The target was the anti-adapter protein IraM from Escherichia coli: MKWIVIDTIIQPSCGISFSAIWGNMKMIIWYQSTIFLPPGSIFTPVKSGIILKDKEYPITIYNIAPFNKDLWSLLKSSQGCPP

The starting binder was a nanobody: QVQLQESGGGLVEAGGSLRLSCLGSGLTISDMVMGWFRQAPGKEREFVASIGPSGSIINYADSVKGRFTISRDNAKNTVYLQMSSLKPEDTAVYYCAGFDSDSDAVWGQGTQVTVSS

Predicted structure:
């Protein structure tokens, strides 16, 4: 399944990125900041990371959860790392 | 009340060209990721093309690469899909969609594209 990146928040202090993404529903994905996924990017999650522009990138995906506007607003305003 | 409105669909011969337009009405699209999707009869809606807010992040489905071009004119609040080298398998209803983090996805009502062989 391909996901469209809507927006991305980078937490440089802990190397974690958060993206709002759309596929068949709106989601938030937490992942290793070794790759940047700007708004408009399309990727496919796979076992060890993602496929972006037909190339596999081995990155850690920490979590995927349904989008929640209050959570997203907190992430946008927060500079802390998740527990 | 707030709509994306597609236009420019129609009947065209194989090998021909069409330009689809998607106008935002009551909705400013300049900060949105915009996309084109299509649905042929009896099939699921499929991705065609997308363009980021800046206009610099663009993606195409493999089936349309090299034949279709997505663009946006934020001053006119409009997204375009230039279709060329059209094939019968491009026949579908084409939908414009807008995505941002502050609201639900917005979809147009669709425009029919029919490519005759």
């Amino acid at each position: 399944m391909k996901w469209i990146v809507i927006d991305t928040i980078i937490q440089p202090s802990c190397g974690i990125s958060f993206s709002a993404i759309w596929g068949n529903m709106k989601m938030i994905i937490w992942y290793q900041s070794t790759i940047f996924l700007p708004p408009g990017s399309i990727f496919t999650p796979v076992k060890s990371g993602i496929i972006l522009k037909d190339k596999e990138y081995p990155i850690t995906i920490y979590n995927i959860a349904p989008f929640n506007k209050d959570l997203w607003s907190l992430l946008k305003s927060s500079q802390g790392c998740p527990p | 009340q707030v709509q994306l409105q597609e236009s420019g669909g129609g009947l065209v011969e194989a090998g021909g060209s069409l330009r689809l337009s998607c106008l935002g009405s009551g909705l400013t699209i300049s900060d949105m990721v915009m996309g084109w999707f299509r649905q042929a009869p009896g099939k699921e809606r499929e991705f065609v093309a997308s363009i980021g807010p800046s206009g610099s992040i663009i993606n195409y489905a493999d089936s349309v690469k090299g034949r279709f071009t997505i663009s946006r004119d934020n001053a006119k609040n409009t997204v375009y899909l230039q279709m060329s080298s059209l094939k019968p398998e491009d026949t579908a209803v084409y939908y414009c969609a807008g995505f941002d983090s502050d609201s639900d996805a917005v979809w147009g009502q669709g425009t029919q594209v029919t490519v005759s062989s």

The site on IraM combined hydrophobic strand residues (I4, I6, W22, I42), the turn from P38 to G40, a strand lysine, K26, and W72 on a helix. The nanobody's CDR1 and CDR2 loops covered the turn, CDR3 reached I6, W22, K26 and W72, and framework aromatics lay against the strands. Numbering is sequential along each chain and follows no antibody scheme. All structures were predicted, and every verdict on binding was computed from their interfaces rather than measured.

The first trial combined S50N in CDR2 with F99Y and S101F in CDR3, and computed binding went down. The binder's F99 had rested on IraM's I6 and W22, where an added hydroxyl may have been unwelcome. The variant could not be placed reliably, however, so the cause remained open.

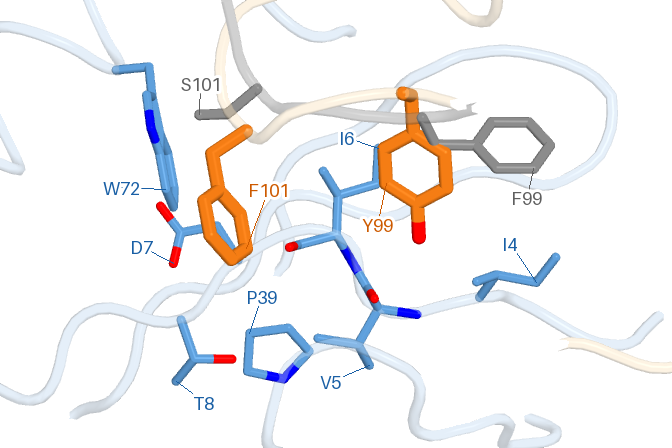
S101F and F99Y laid onto the earlier pose near IraM's I6 and W72, with old side chains gray, new ones orange and target residues blue. Dashes in these pictures mark polar contacts in a single prediction; some don't hold up in repeat predictions, and the text doesn't count them.

With G52V and P53W in CDR2, the modelled interaction got weaker. G52 had grazed the target's P39 and G40, and P53 had leaned on P39. No dependable pose emerged, perhaps because replacing a flexible glycine and a rigid proline together reshaped the loop.

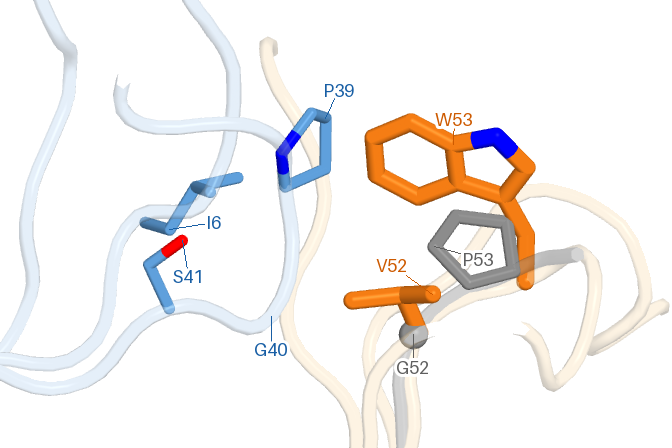
G52V and P53W laid onto the earlier pose beside IraM's P39 and G40.

Pairing V33L in CDR1 with N59D in CDR2 lowered computed binding. V33 had fitted against IraM's P39 and G40, while N59 had hydrogen-bonded to the G40 backbone. Leucine needs more room and aspartate lacks the amide's hydrogen-bond donor, but the variant's placement was too uncertain to show which mattered.

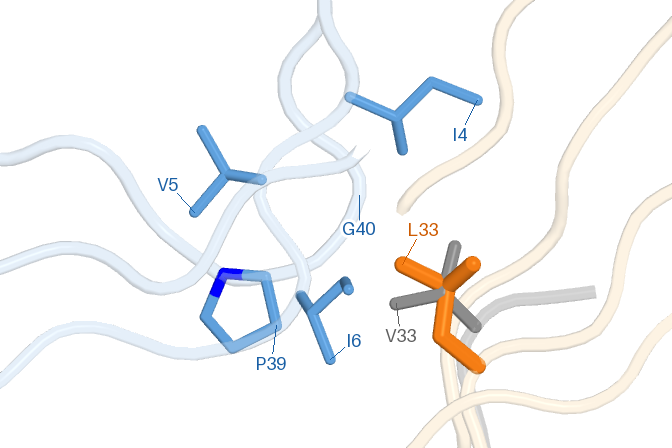
V33L beside IraM's I6, P39 and G40.

The next trial made V33M, G52F and F99E, one in each CDR, and the modelled interaction weakened. There was no trustworthy pose to inspect. Two larger side chains may have crowded the target's turn, and glutamate was plausibly a poor substitute for a ring lying on IraM's I6 and W22.

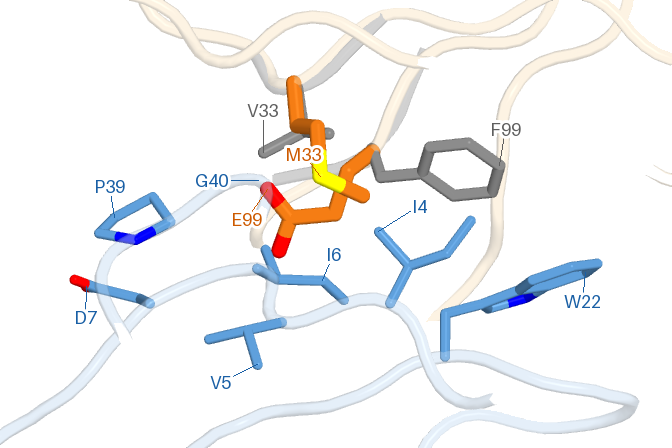
V33M and F99E laid onto the earlier pose near IraM's I6, W22 and P39.

After I57D and I58T in CDR2, computed binding fell, and the starting sequence remained the working design. I57 had covered the target's P38 and G40, whereas I58 had no consistent partner. Trading a hydrophobic contact for a charge may have been costly, though the new contacts could not be established.

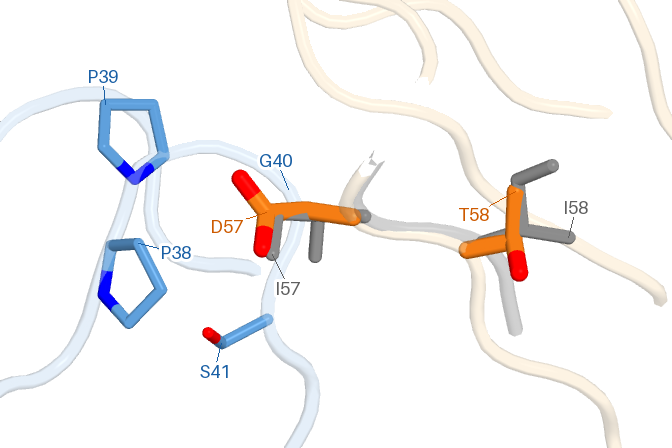
I57D and I58T near IraM's P38 through S41.

I57V and N59D came next, and the modelled interaction got stronger. The smaller V57 still covered IraM's P38 and G40. D59 gave up the hydrogen bond to G40 but kept its contact with the target's I42 and met K53, a suitable neighbor for an acid. Elsewhere, the binder's S50 gained a hydrogen bond to the G40 backbone, its I58 gained a backbone hydrogen bond with K53, and framework F37 reached IraM's I4.

Both mutations entered the working design. Since N59D had also been part of a losing pair, its effect may have depended on I57V or been masked by V33L.

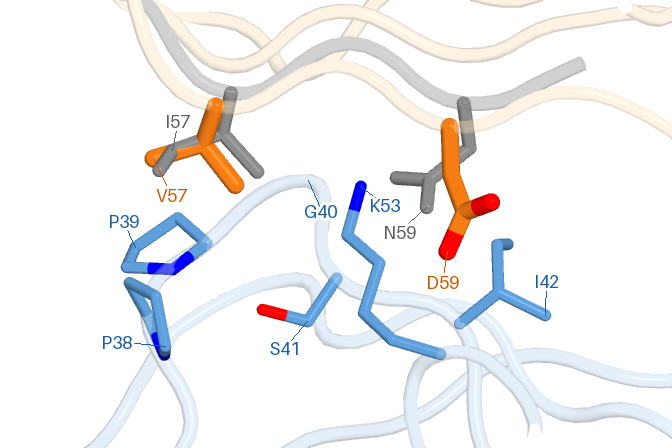
I57V and N59D with IraM's P38, G40, I42 and K53.

When I51V and D59L were tried in CDR2, computed binding dropped sharply. I51 had only brushed the target's G40, while D59 had lain against I42 and K53. Removing the acid beside that lysine seemed the likelier problem, although no reliable pose supported the inference.

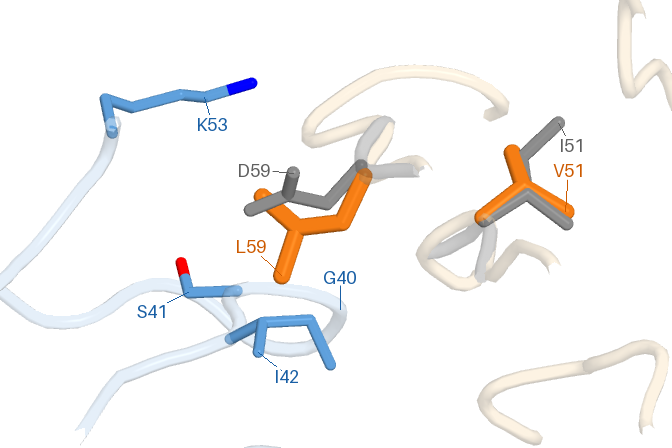
D59L and I51V laid onto the earlier pose near IraM's G40, I42 and K53.

P53R in CDR2 and D102E in CDR3 made the modelled interaction much weaker. Both original residues had made only glancing contact. R53 now hydrogen-bonded to the backbone of IraM's I6, formed a salt bridge with D7 and lay on P39, while E102 paired with the target's K76. The binder's F37 lost contact with W22, but the contacts as a whole did not explain so large a decline.

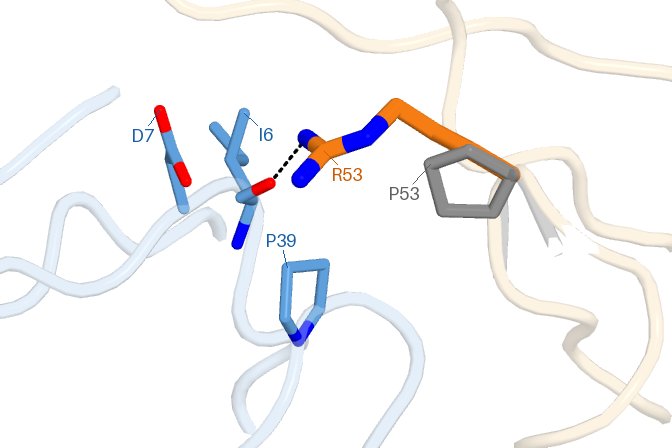
P53R with IraM's I6, D7 and P39.

A trial of G52Y and S103T sent computed binding far down. In CDR3, S103 had made a backbone hydrogen bond with the target's K26, and G52 had sat just off the turn. The variant found no convincing pose, possibly because a tyrosine ring could not fit where glycine had been.

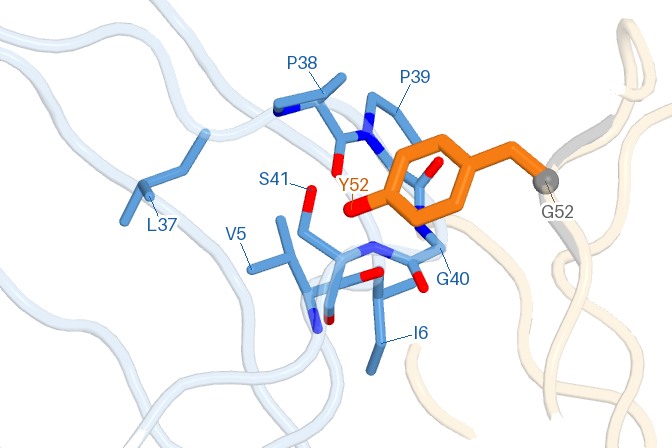
G52Y laid onto the earlier pose beside IraM's P38, P39 and G40.

With V33S, S50R and D100R, spread across the three CDRs, the modelled interaction weakened greatly. V33 had by now been touching IraM's I6 as well as the turn, S50 had bonded to G40, and D100 had a backbone hydrogen bond with K26. The new arrangement was uncertain, but serine offers less hydrophobic surface, and arginines may have suited this lysine-bearing site poorly.

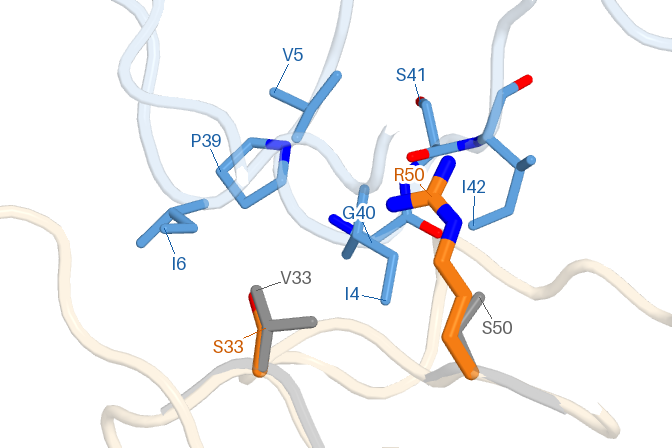
V33S and S50R laid onto the earlier pose near IraM's I6, G40 and I42.

The binder next received P53K, D100T and A105L, and computed binding fell steeply. P53 had only skimmed the target's P39, as had CDR3's A105 at W22, while D100 had held K26 through a backbone hydrogen bond. With no credible pose for the variant, these contacts singled out no cause.

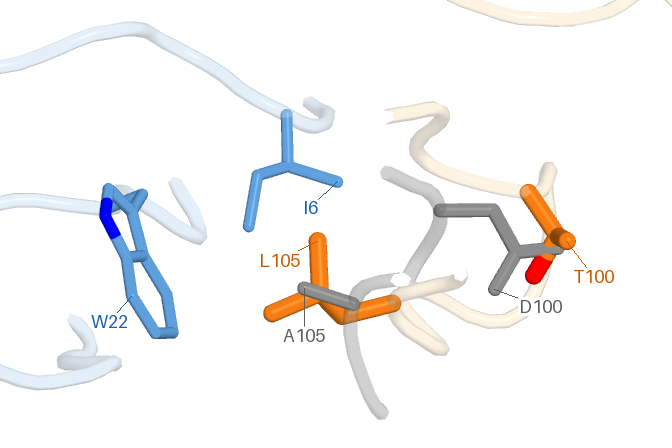
A105L and D100T with IraM's I6 and W22.

S50G together with S101D left the modelled interaction far weaker. Glycine removed the serine hydroxyl that had faced IraM's G40 backbone, and aspartate put a charge where S101 had met W72 and bonded to K26. Either could have hurt, and the complex was too poorly defined to separate them.

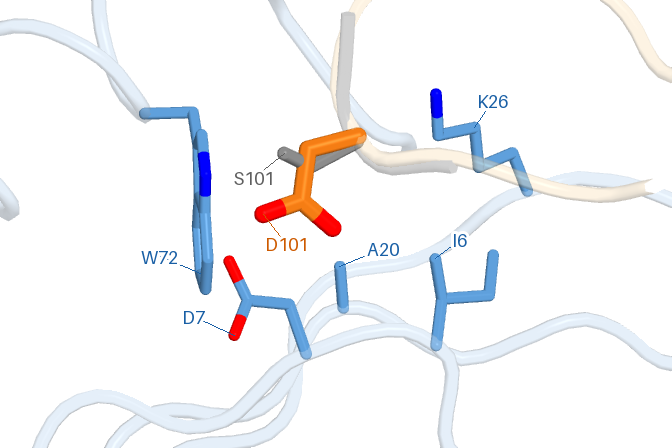
S101D laid onto the earlier pose near IraM's D7, K26 and W72.

The reversion D59N was then combined with S101E, and computed binding went down heavily. This removed the charge beside the target's K53 and again placed an acid at the position facing W72. No firm pose resulted, so the idea that position 101 disfavored acids stayed tentative.

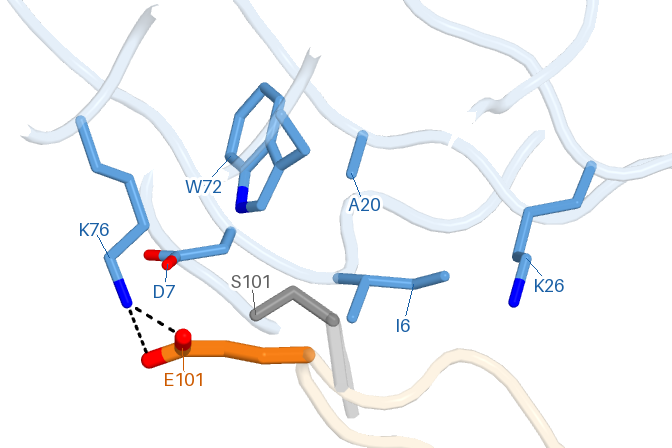
S101E with IraM's K26, W72 and K76.

Under V57D, D59N and D100S, the modelled interaction got weaker. D57 still lay on IraM's P38 and G40, N59 recovered its hydrogen bond to G40, and S100 preserved the backbone bond with K26. However, binder positions 58 and 59 both lost the target's K53, and F37 left I4 and W22. Undoing contacts that had arrived with V57 and D59 probably contributed.

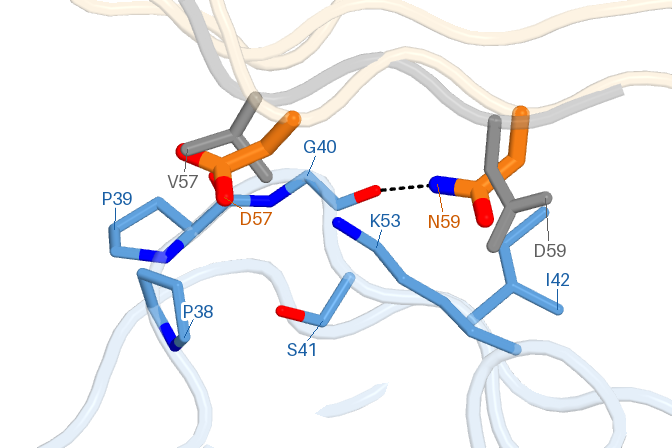
V57D and D59N with IraM's P38, G40, I42 and K53.

G52K, D59N and D102N brought a large fall in computed binding. G52 and D102 had made only faint contacts, while D59 had sat against the target's I42 and K53. The binder could not be positioned with confidence, and either crowding at the turn or the missing acid at 59 might have been responsible.

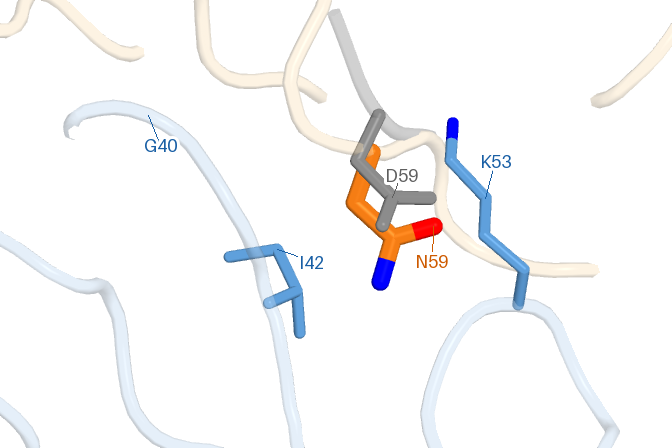
D59N laid onto the earlier pose beside IraM's G40, I42 and K53.

After S50L and D102Y, the modelled interaction became much weaker. Leucine's side chain could not replace the hydrogen bond from S50 to IraM's G40, and tyrosine removed a charge loosely surrounded by the target's K26, K69 and K76. Both were plausible costs, though there was no settled pose to check.

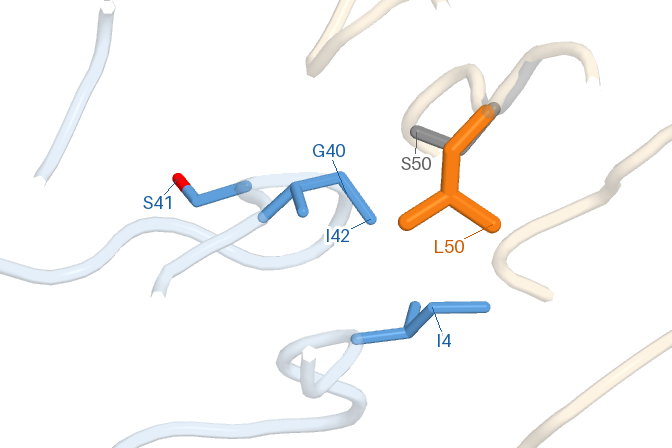
S50L laid onto the earlier pose near IraM's I4, G40 and I42.

The following trial joined M32Y in CDR1 to D100S and S101V in CDR3, and computed binding went up. V101 lost the backbone hydrogen bond with IraM's K26 but touched F67 as well as W72, suggesting that a compact hydrophobic group suited this aromatic patch. S100 kept its own backbone bond with K26, position 32 had no stable contact before or after, and the binder's F37 slipped off W22. All three mutations joined the working design, with none tested alone.

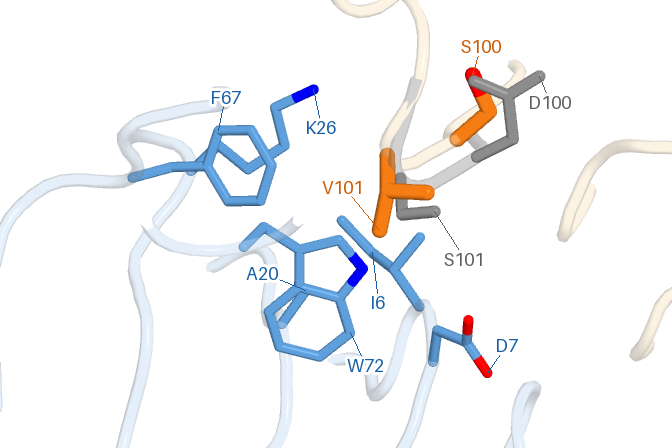
S101V and D100S with IraM's K26, F67 and W72.

P53Y and I58T, both in CDR2, strengthened the modelled interaction. Y53 retained the contact with the target's P39 and added a hydrogen bond to the I6 backbone. Tyrosine may have fitted because its ring can lie against proline while its hydroxyl reaches a backbone group. T58 lost the backbone bond with IraM's K53 and made only slight contact. The pair was carried forward together.

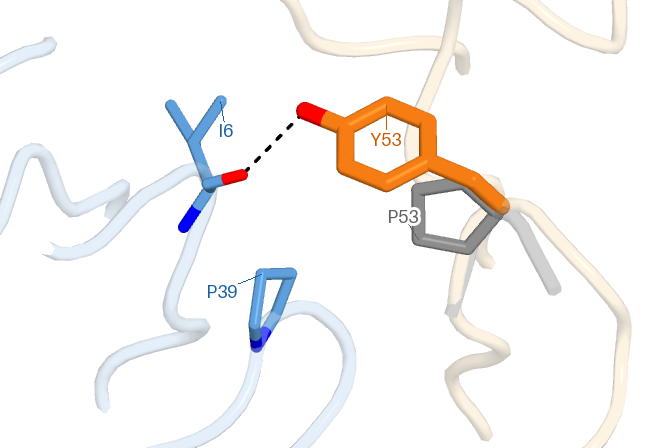
P53Y with IraM's I6 and P39.

With D59W and V101W, computed binding went far down. In the working design, D59 had come to form a salt bridge with IraM's K53 and a hydrogen bond to the I42 backbone, while V101 nestled against F67 and W72. Tryptophan could not supply that salt bridge and may have been too bulky at either position, but its placement remained unresolved.

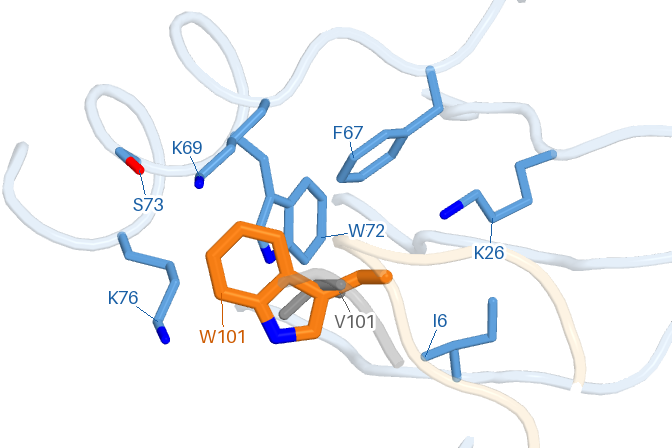
V101W with IraM's K26, F67 and W72.

The best design overall carried M32Y, P53Y, I57V, I58T, N59D, D100S and S101V, and its modelled interaction was far stronger than at the start: QVQLQESGGGLVEAGGSLRLSCLGSGLTISDYVMGWFRQAPGKEREFVASIGYSGSVTDYADSVKGRFTISRDNAKNTVYLQMSSLKPEDTAVYYCAGFSVDSDAVWGQGTQVTVSS

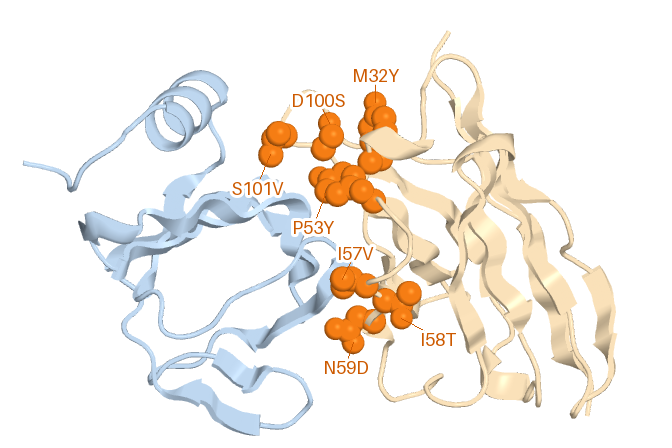
The final complex, with IraM pale blue, the nanobody pale orange and side chains that differ from the start as orange spheres.

For IraM, the predictions favored compact residues around the P38 to G40 turn: valines at binder positions 33 and 57, glycine at 52, and serine at 50 to bond with the target's backbone. Beside them, they favored tyrosine at 53, spanning IraM's P39 and I6, and aspartate at 59, facing its K53.

In CDR3, the favored arrangement had a small hydrophobic residue at 101 against the target's F67 and W72, with backbone hydrogen bonds from positions 100 and 103 to K26. The binder's F37, F47, F99, A105 and W107 covered the hydrophobic strands, although the three framework residues were never varied.

The predictions disfavored variants with bulk at 52, without serine at 50 or valine at 33, with a more polar residue at 99, with an acid or tryptophan at 101, or without the aspartate at 59 once it was established. New salt bridges did not guarantee higher computed binding. Because every trial changed several residues, these preferences were inferred from combinations rather than shown for any single mutation.